# Mutations at the interface of a minibinder and a plasmid stabilization protein

The surface that the binder covers on its target, a plasmid stabilization protein from Actinomycetes, is made mostly of loops and strands. It is rich in lysine and arginine, with a tryptophan and a histidine offering rings to pack against. The binder, a 91-residue helical protein, meets it with its first two helices. All structures and binding effects described here are model predictions, not experimental findings.

Target sequence: MAERSRHPKKDVERALSRAEANQLKVEQNTNRGHKWGDVGCQDTDHAKKSVWSTPRNPGNHAKDLDKYTDGHKDHGR

Starting binder: QNHHMSFDELIDDLLEDLLEASKNNQEGDAEQVTNYIEDDVAKEDDLDKIERTIRKTRRVLKKVKNKKIRRLVRRLIRSVIRILRRKRLNQ

Predicted complex (target, then binder):
Amino acid sequence: MAERSRHPKKDVERALSRAEANQLKVEQNTNRGHKWGDVGCQDTDHAKKSVWSTPRNPGNHAKDLDKYTDGHKDHGR
Amino acid sequence: QNHHMSFDELIDDLLEDLLEASKNNQEGDAEQVTNYIEDDVAKEDDLDKIERTIRKTRRVLKKVKNKKIRRLVRRLIRSVIRILRRKRLNQ
């Protein structure tokens, strides 16, 4: 069980929690400068979705994360 | 930046992220990456590194097919050239 910190932008944190609730993998990468981490599909052949530390528009970034989740949430079946 | 993540390494990572976003048509991610590149260039004092960034970004533009992302990359190139010009005048 990997522990991650909360994302500092509330909208992004809600999208990350939603991804986890849909069995997607949320991985925090604290040493990558601008990047907070990734959201990954259970199918490892599928591209990951980047999670940015300080997105210029956090609400839009959260919507992009929700789109990724919706497109990938059933791929572990 | 000298020890673990040099400017050139940060730019290379960001340009790789830009290509990945382009392959996946992730337009929001591409825009965010171009914003980060512009911000990092604005802080950089080594003009040779900024010139290398322009050349690397032009090479990435050749590989980008998504119309909106191509427009973002062209805008970035113009912005970085403008920043380089300003910094040269201040030397």
């Amino acid at each position: 069980m990997a522990e991650r910190s909360r994302h500092p932008k509330k909208d992004v944190e809600r999208a990350l929690s939603r991804a986890e609730a849909n069995q997607l993998k949320v991985e925090q990468n604290t040493n990558r400068g601008h990047k907070w981490g990734d959201v990954g599909c259970q199918d490892t052949d599928h591209a990951k979705k980047s999670v940015w530390s300080t997105p210029r528009n956090p609400g839009n970034h959260a919507k992009d994360l929700d789109k990724y989740t919706d497109g990938h949430k059933d791929h572990g079946r | 930046q000298n020890h673990h993540m040099s400017f050139d390494e940060l730019i290379d990572d960001l340009l790789e992220d830009l290509l990945e976003a382009s392959k996946n048509n992730q337009e929001g991610d591409a825009e965010q990456v171009t914003n980060y590149i512009e911000d990092d260039v604005a802080k950089e004092d080594d003009l040779d590194k900024i010139e290398r960034t322009i050349r690397k970004t032009r090479r990435v533009l050749k590989k980008v097919k998504n119309k909106k992302i191509r427009r973002l990359v062209r805008r970035l190139i113009r912005s970085v050239i403008r920043i380089l010009r300003r910094k040269r005048l201040n030397q």

At the outset, binder Asp17, Asp29, Gln32, Val33 and Tyr36 surround target Trp52, while binder Leu14, Tyr36 and Asp40 meet target His34. Binder Asp13 and Asp29 form salt bridges with target Arg32 and Lys49, respectively. Each trial mutates the best binder so far, called the reference, and is compared with it.

## 1. Aspartate 29 to tyrosine

Binder Asp29, in helix 2, pairs with target Lys49 and both packs against and hydrogen-bonds to target Trp52. Computationally, the tyrosine variant binds far less favorably than the reference. It has no reliable pose, probably because a large neutral ring cannot replace a compact carboxylate here.

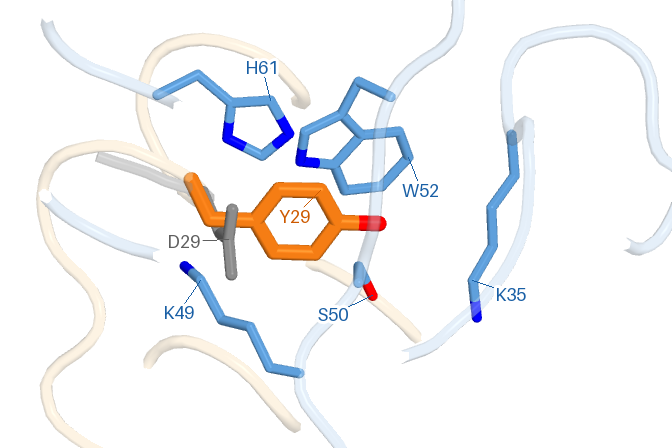
Aspartate 29 to tyrosine, laid onto the reference pose near target Lys49 and Trp52, with the old side chain gray, the new one orange and target residues blue. Only one of the repeated predictions is pictured each time, with dashes for its possible hydrogen bonds; the description keeps to bonds found in a majority of the models.

## 2. Glycine 28 to asparagine, lysine 63 to leucine

Binder Gly28, in helix 2, only grazes target Asp64, and binder Lys63, in helix 3, has no lasting target contact. The variant's modelled interface is better, and it becomes the reference. Asn28 packs against and hydrogen-bonds to target Asp64, while Leu63 stays out of contact. The amide is the likelier contributor, although neither mutation is tested alone.

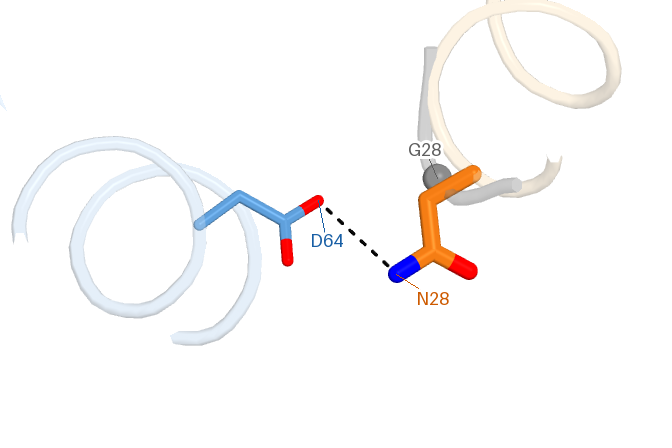
Glycine 28 to asparagine, beside target Asp64.

## 3. Aspartate 17 to isoleucine, glutamine 32 to lysine

Binder Asp17, in helix 1, pairs with target Arg32 and Lys35 and rests on Trp52. Binder Gln32, in helix 2, lies against target Trp52 and Pro55 and hydrogen-bonds to the Arg56 backbone. Together the mutations are a large predicted setback, and no dependable pose emerges. Removing an acid and adding a base may both be costly against so positive a surface.

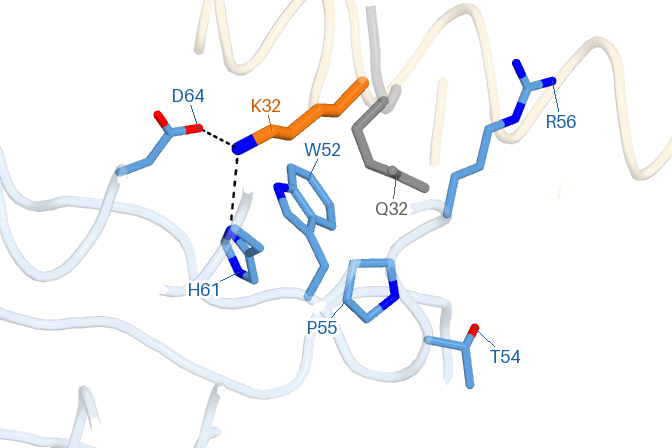
Glutamine 32 to lysine, near target Trp52, Pro55 and Arg56.

## 4. Leucine 14 to valine, aspartate 29 to glutamate

Binder Leu14, in helix 1, packs against target His34, and binder Asp29 holds target Lys49 and Trp52. The variant is predicted to bind much less strongly than the reference. Its placement is uncertain, so contacts cannot explain the loss; both mutations keep the chemistry and alter the reach.

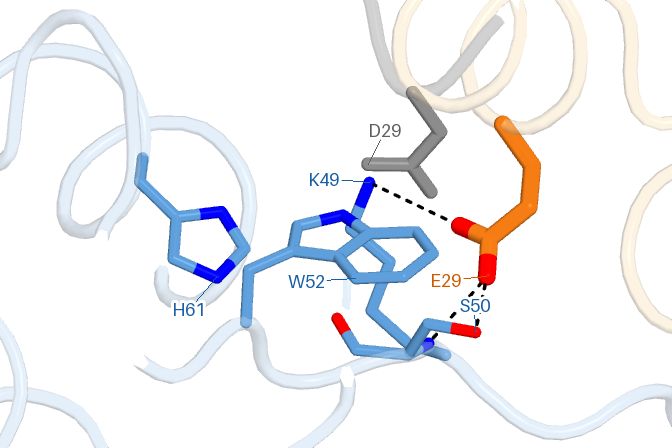
Aspartate 29 to glutamate, near target Lys49 and Trp52.

## 5. Leucine 14 to serine, tyrosine 36 to threonine

Binder Leu14 and Tyr36 both lean on target His34. Tyr36, in helix 2, also packs against target Trp52 and hydrogen-bonds to the side chain and backbone of Thr54. In the model, the variant binds comparably to the reference, which is retained. Ser14 only brushes target His34, Thr36 keeps just its packing on that ring, and binder Asp17 loses its salt bridge to target Lys35. The contacts do not explain why these losses are tolerated.

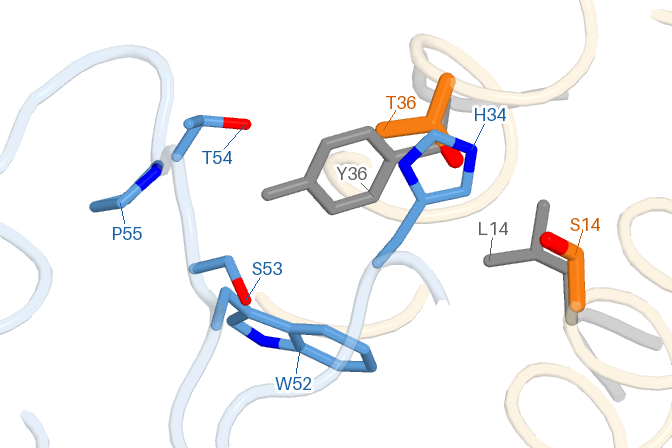
Tyrosine 36 to threonine and leucine 14 to serine, with target His34, Trp52 and Thr54.

## 6. Aspartate 17 to glutamate, aspartate 29 to glutamate

Both binder aspartates touch target Trp52, with Asp17 bridging to target Arg32 and Lys35, and Asp29 to Lys49. The computed interface is far worse than that of the reference. Glu17 gives up target Arg32 and gains a hydrogen bond to Ser50. Glu29 keeps its partners, but binder Asn28 leaves target Asp64, and binder Tyr36 loses a hydrogen bond to target Thr54. A longer side chain at position 29 may displace helix 2.

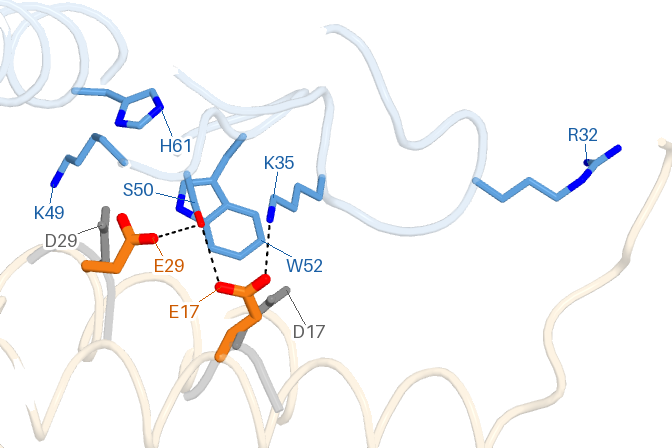
Aspartates 17 and 29 to glutamate, among target Arg32, Lys35, Lys49, Ser50 and Trp52.

## 7. Leucine 10 to histidine, asparagine 24 to valine

In helix 1, binder Leu10 grazes target Gly33 and binder Asn24 rests against target Ala47. These mutations are a severe setback for predicted binding, leaving no trustworthy pose. Such light contacts do not account for the loss, which might instead reflect a disturbed helix.

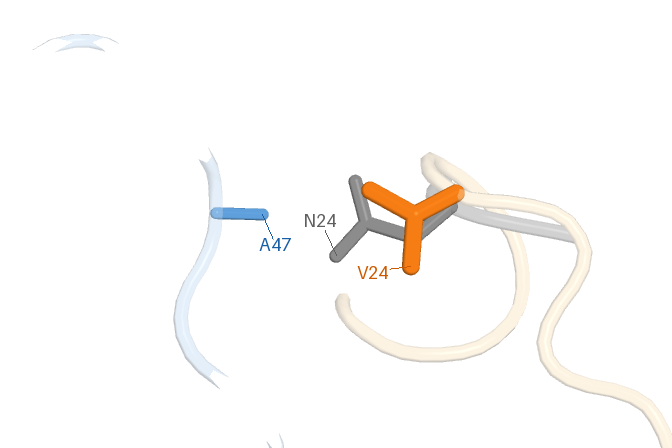
Asparagine 24 to valine, beside target Ala47.

## 8. Glutamine 32 to arginine, aspartate 40 to leucine

Binder Gln32 contacts target Trp52, Pro55 and Arg56, while binder Asp40, further along helix 2, packs against and hydrogen-bonds to target His34. The variant is expected to bind far more weakly, and the model cannot place it with confidence. As in trial 3, a positive charge near target Arg56 is a plausible cause, but leucine also forfeits the hydrogen bond.

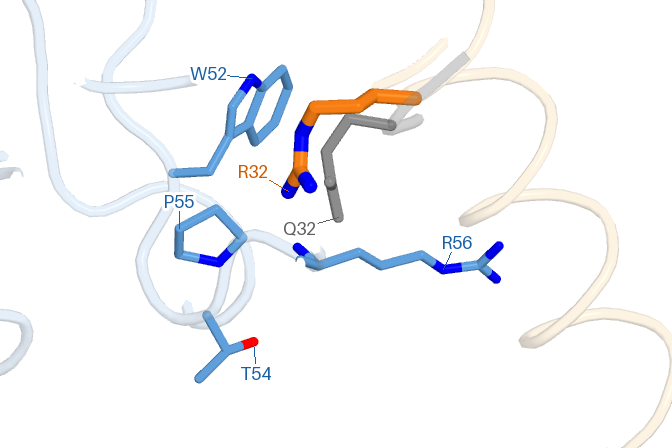
Glutamine 32 to arginine, near target Trp52, Pro55 and Arg56.

## 9. Tyrosine 36 to threonine, aspartate 40 to tyrosine

Binder Tyr36 spans target His34, Trp52 and Thr54, and binder Asp40 hydrogen-bonds to the same histidine. Computationally, the variant compares unfavorably with the reference. Thr36 retains only target His34, which Tyr40 scarcely reaches. Binder Asn28 also stops packing on target Asp64, and a salt bridge from binder Asp39 to target Arg56 disappears. Since threonine is tolerated in trial 5, suspicion falls on position 40 or on the combination.

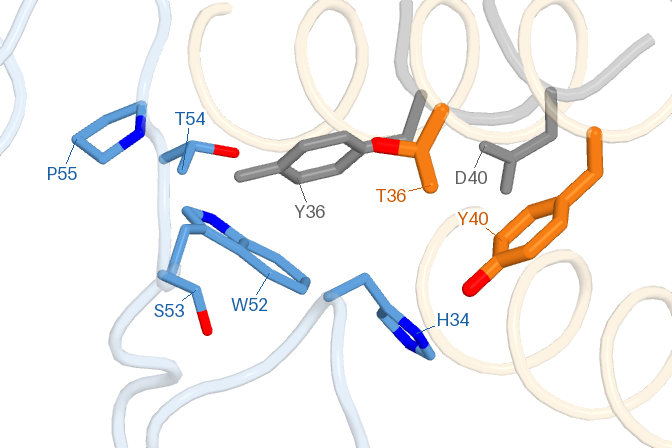
Tyrosine 36 to threonine and aspartate 40 to tyrosine, with target His34, Trp52 and Thr54.

## 10. Aspartate 17 to glutamate, glutamate 20 to lysine

Binder Asp17 engages target Arg32, Lys35 and Trp52, whereas binder Glu20, one turn along helix 1, has no stable partner. The predicted interface improves, and this variant becomes the reference. Glu17 drops target Arg32, keeps Lys35 and Trp52, and hydrogen-bonds to Ser50. Lys20, although close to the like charge of target Lys35, forms a salt bridge with target Asp38 and hydrogen bonds to Ser50 and the Lys48 backbone. This network probably underlies the gain, though the two contributions cannot be separated. Glu17 is evidently acceptable here, which points to Glu29 in trial 6.

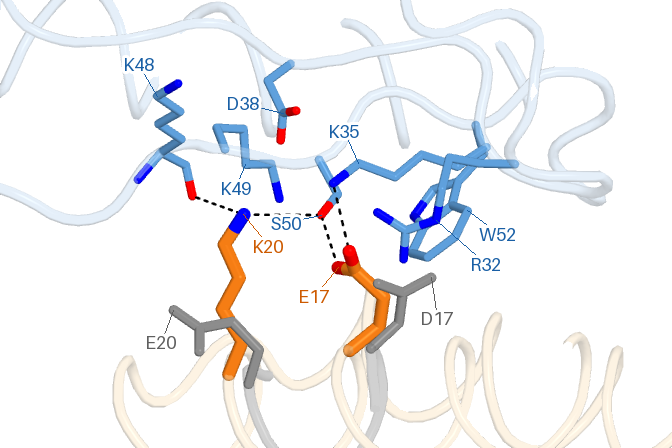
Aspartate 17 to glutamate and glutamate 20 to lysine, with target Lys35, Asp38, Lys48, Ser50 and Trp52.

## 11. Aspartate 29 to glutamate, aspartate 39 to serine

Binder Asp29 holds target Lys49 and Trp52, and binder Asp39, in helix 2, now only skims target Arg56. The pair is a major setback for modelled binding. Ser39 makes no steady contact. Glu29 again keeps its partners while binder Asn28 loses target Asp64, and binder Glu17 stops packing on target Lys35. The recurring pattern suggests that glutamate is too long for position 29.

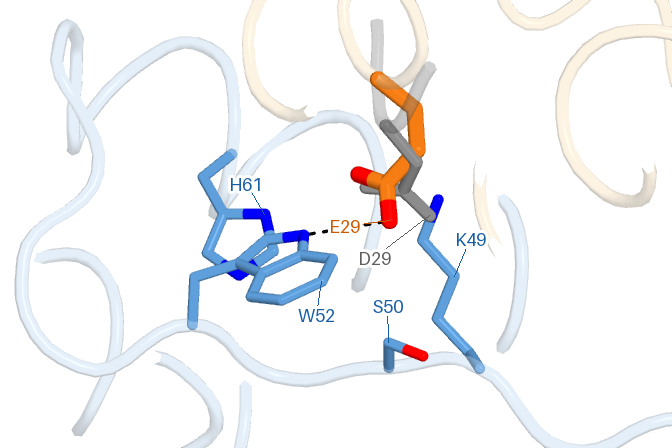
Aspartate 29 to glutamate, with target Lys49, Ser50, Trp52 and His61.

## 12. Asparagine 35 to phenylalanine

Binder Asn35, in helix 2, packs against target Arg56. The phenylalanine variant is predicted to bind more strongly and becomes the reference. Phe35 meets the same arginine, and this single mutation can take the credit. An aromatic face plausibly offers broader packing and a cation–π interaction.

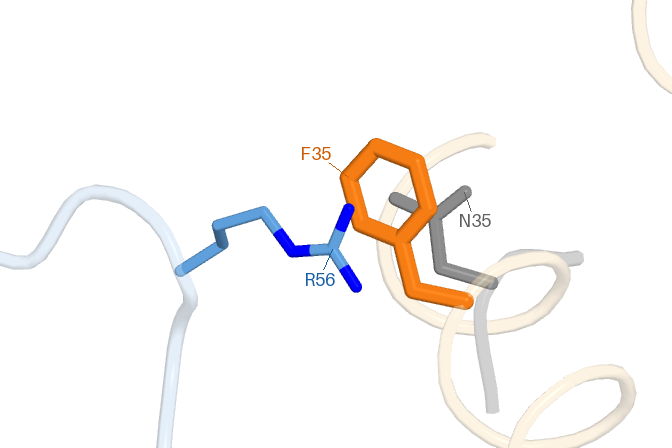
Asparagine 35 to phenylalanine, beside target Arg56.

## 13. Lysine 20 to leucine, tyrosine 36 to threonine

Binder Lys20 links target Asp38, Lys48 and Ser50, while binder Tyr36 spans target His34, Trp52 and Thr54. The variant fares far worse than the reference in computed binding. Leu20 has no persistent contact, and Thr36 keeps only target His34. Given trial 5, losing the lysine's polar network likely matters most, although the losses may compound.

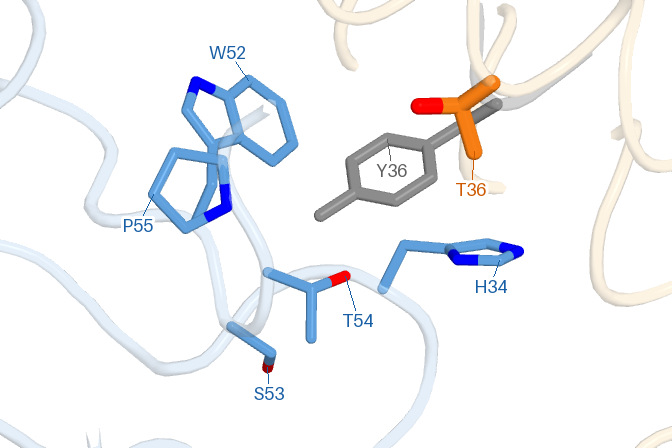
Tyrosine 36 to threonine, with target His34, Trp52 and Thr54.

## 14. Glutamine 26 to leucine, tyrosine 36 to histidine

Binder Gln26, in the loop before helix 2, hydrogen-bonds to target Lys49; binder Tyr36 contacts target His34, Trp52 and Thr54. The modelled interface is much poorer than that of the reference. Leu26 loses contact, and binder Asp29 no longer packs on target Trp52. His36 packs against both target rings and hydrogen-bonds to His34, but misses Thr54. Weakened support around binder Asp29 may be responsible, though neither mutation is isolated.

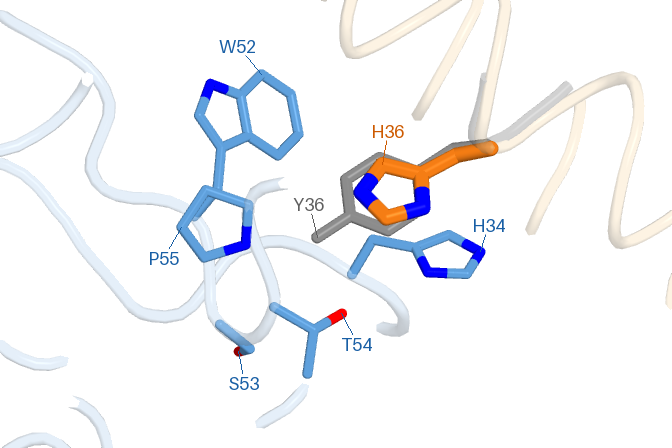
Tyrosine 36 to histidine, with target His34, Trp52 and Thr54.

## 15. Glutamine 1 to histidine, aspartate 45 to lysine

Binder Gln1 and Asp45 lie in loops without steady target contact. The change is roughly neutral for predicted binding and is not carried forward. Neither new residue engages the target, which probably explains the indifference, although binder Asn28 loses its packing on target Asp64.

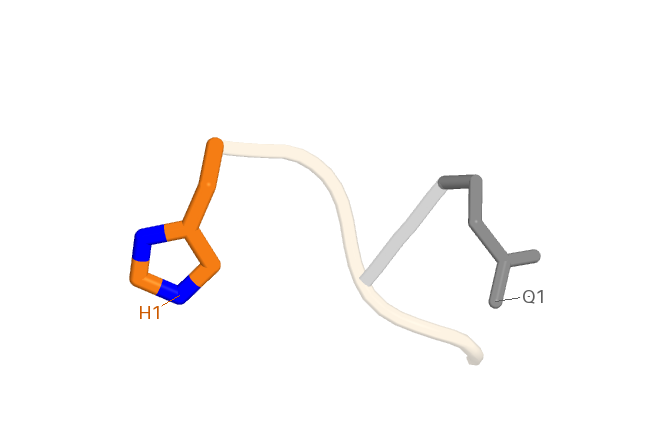
Glutamine 1 to histidine, with the old binder laid onto the new pose and no target residue close enough to draw.

## 16. Methionine 5 to tyrosine, aspartate 39 to glutamate

Binder Met5, in the opening loop, brushes target Asn31 and Arg32, and binder Asp39 skims target Arg56. The variant is expected to bind about as strongly as the reference, which stands. Tyr5 has no steady contact, Glu39 grazes target His34, and binder Asn28 again loses its packing. Both positions appear peripheral.

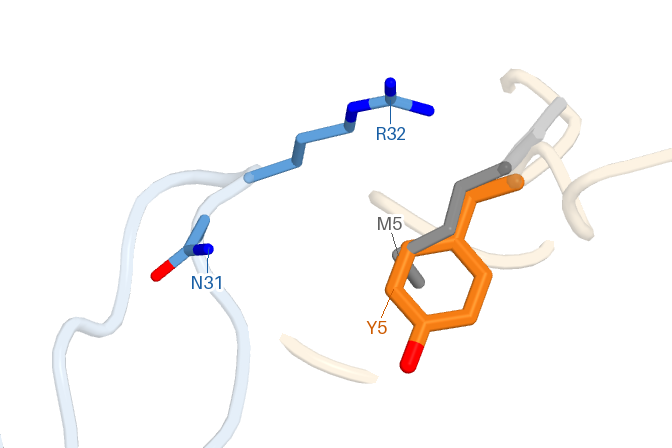
Methionine 5 to tyrosine, with target Asn31 and Arg32.

## 17. Glutamine 32 to alanine, tyrosine 36 to asparagine

Binder Gln32 and Tyr36 both pack on target Trp52 and hydrogen-bond to the loop that follows it. Computationally, the variant binds far less favorably, with no credible pose. Shortening both side chains probably removes too much of the grip on this region at once.

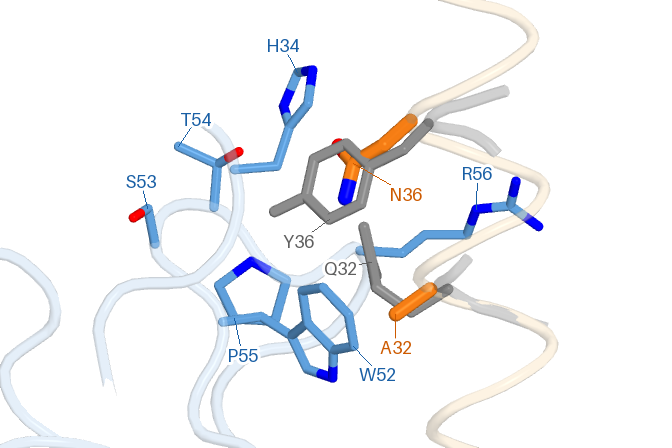
Glutamine 32 to alanine and tyrosine 36 to asparagine, with target His34, Trp52, Thr54, Pro55 and Arg56.

## What the predictions favor

The best design is the variant from trial 12, which has a confidently modelled interface and is predicted to bind far better than the starting binder. It carries Glu17, Lys20, Asn28, Phe35 and Leu63.

Final binder: QNHHMSFDELIDDLLEELLKASKNNQENDAEQVTFYIEDDVAKEDDLDKIERTIRKTRRVLKLVKNKKIRRLVRRLIRSVIRILRRKRLNQ

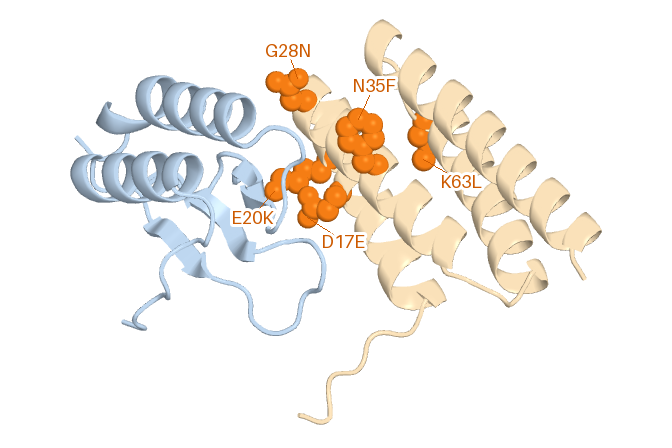
The final complex, with the target pale blue, the binder pale orange and side chains that differ from the start as orange spheres.

The predictions favor a binder that surrounds target Trp52 and matches the charges around it. Binder position 29 appears to need a short acid for target Lys49, supported by Gln26, and position 17 suits an acid facing target Lys35. Gln32, Val33 and Tyr36 complete the binder's packing on the tryptophan, while its Asp40 and Leu14 meet target His34 and its Asp13 pairs with target Arg32. The gains accompany a lysine at binder position 20 reaching target Asp38, an amide at 28 beside target Asp64, and an aromatic ring at 35 against target Arg56, of which only the last is isolated.

The predictions argue against larger side chains at binder position 29, positive charge at 32, and hydrophobic replacements for the polar contacts at 17, 20, 26 and 40, though most of this evidence comes from paired mutations. Binder Tyr36 can be shortened in one setting, but is best kept, since every variant that also removes another of the binder's hydrogen-bonding side chains is predicted to bind worse.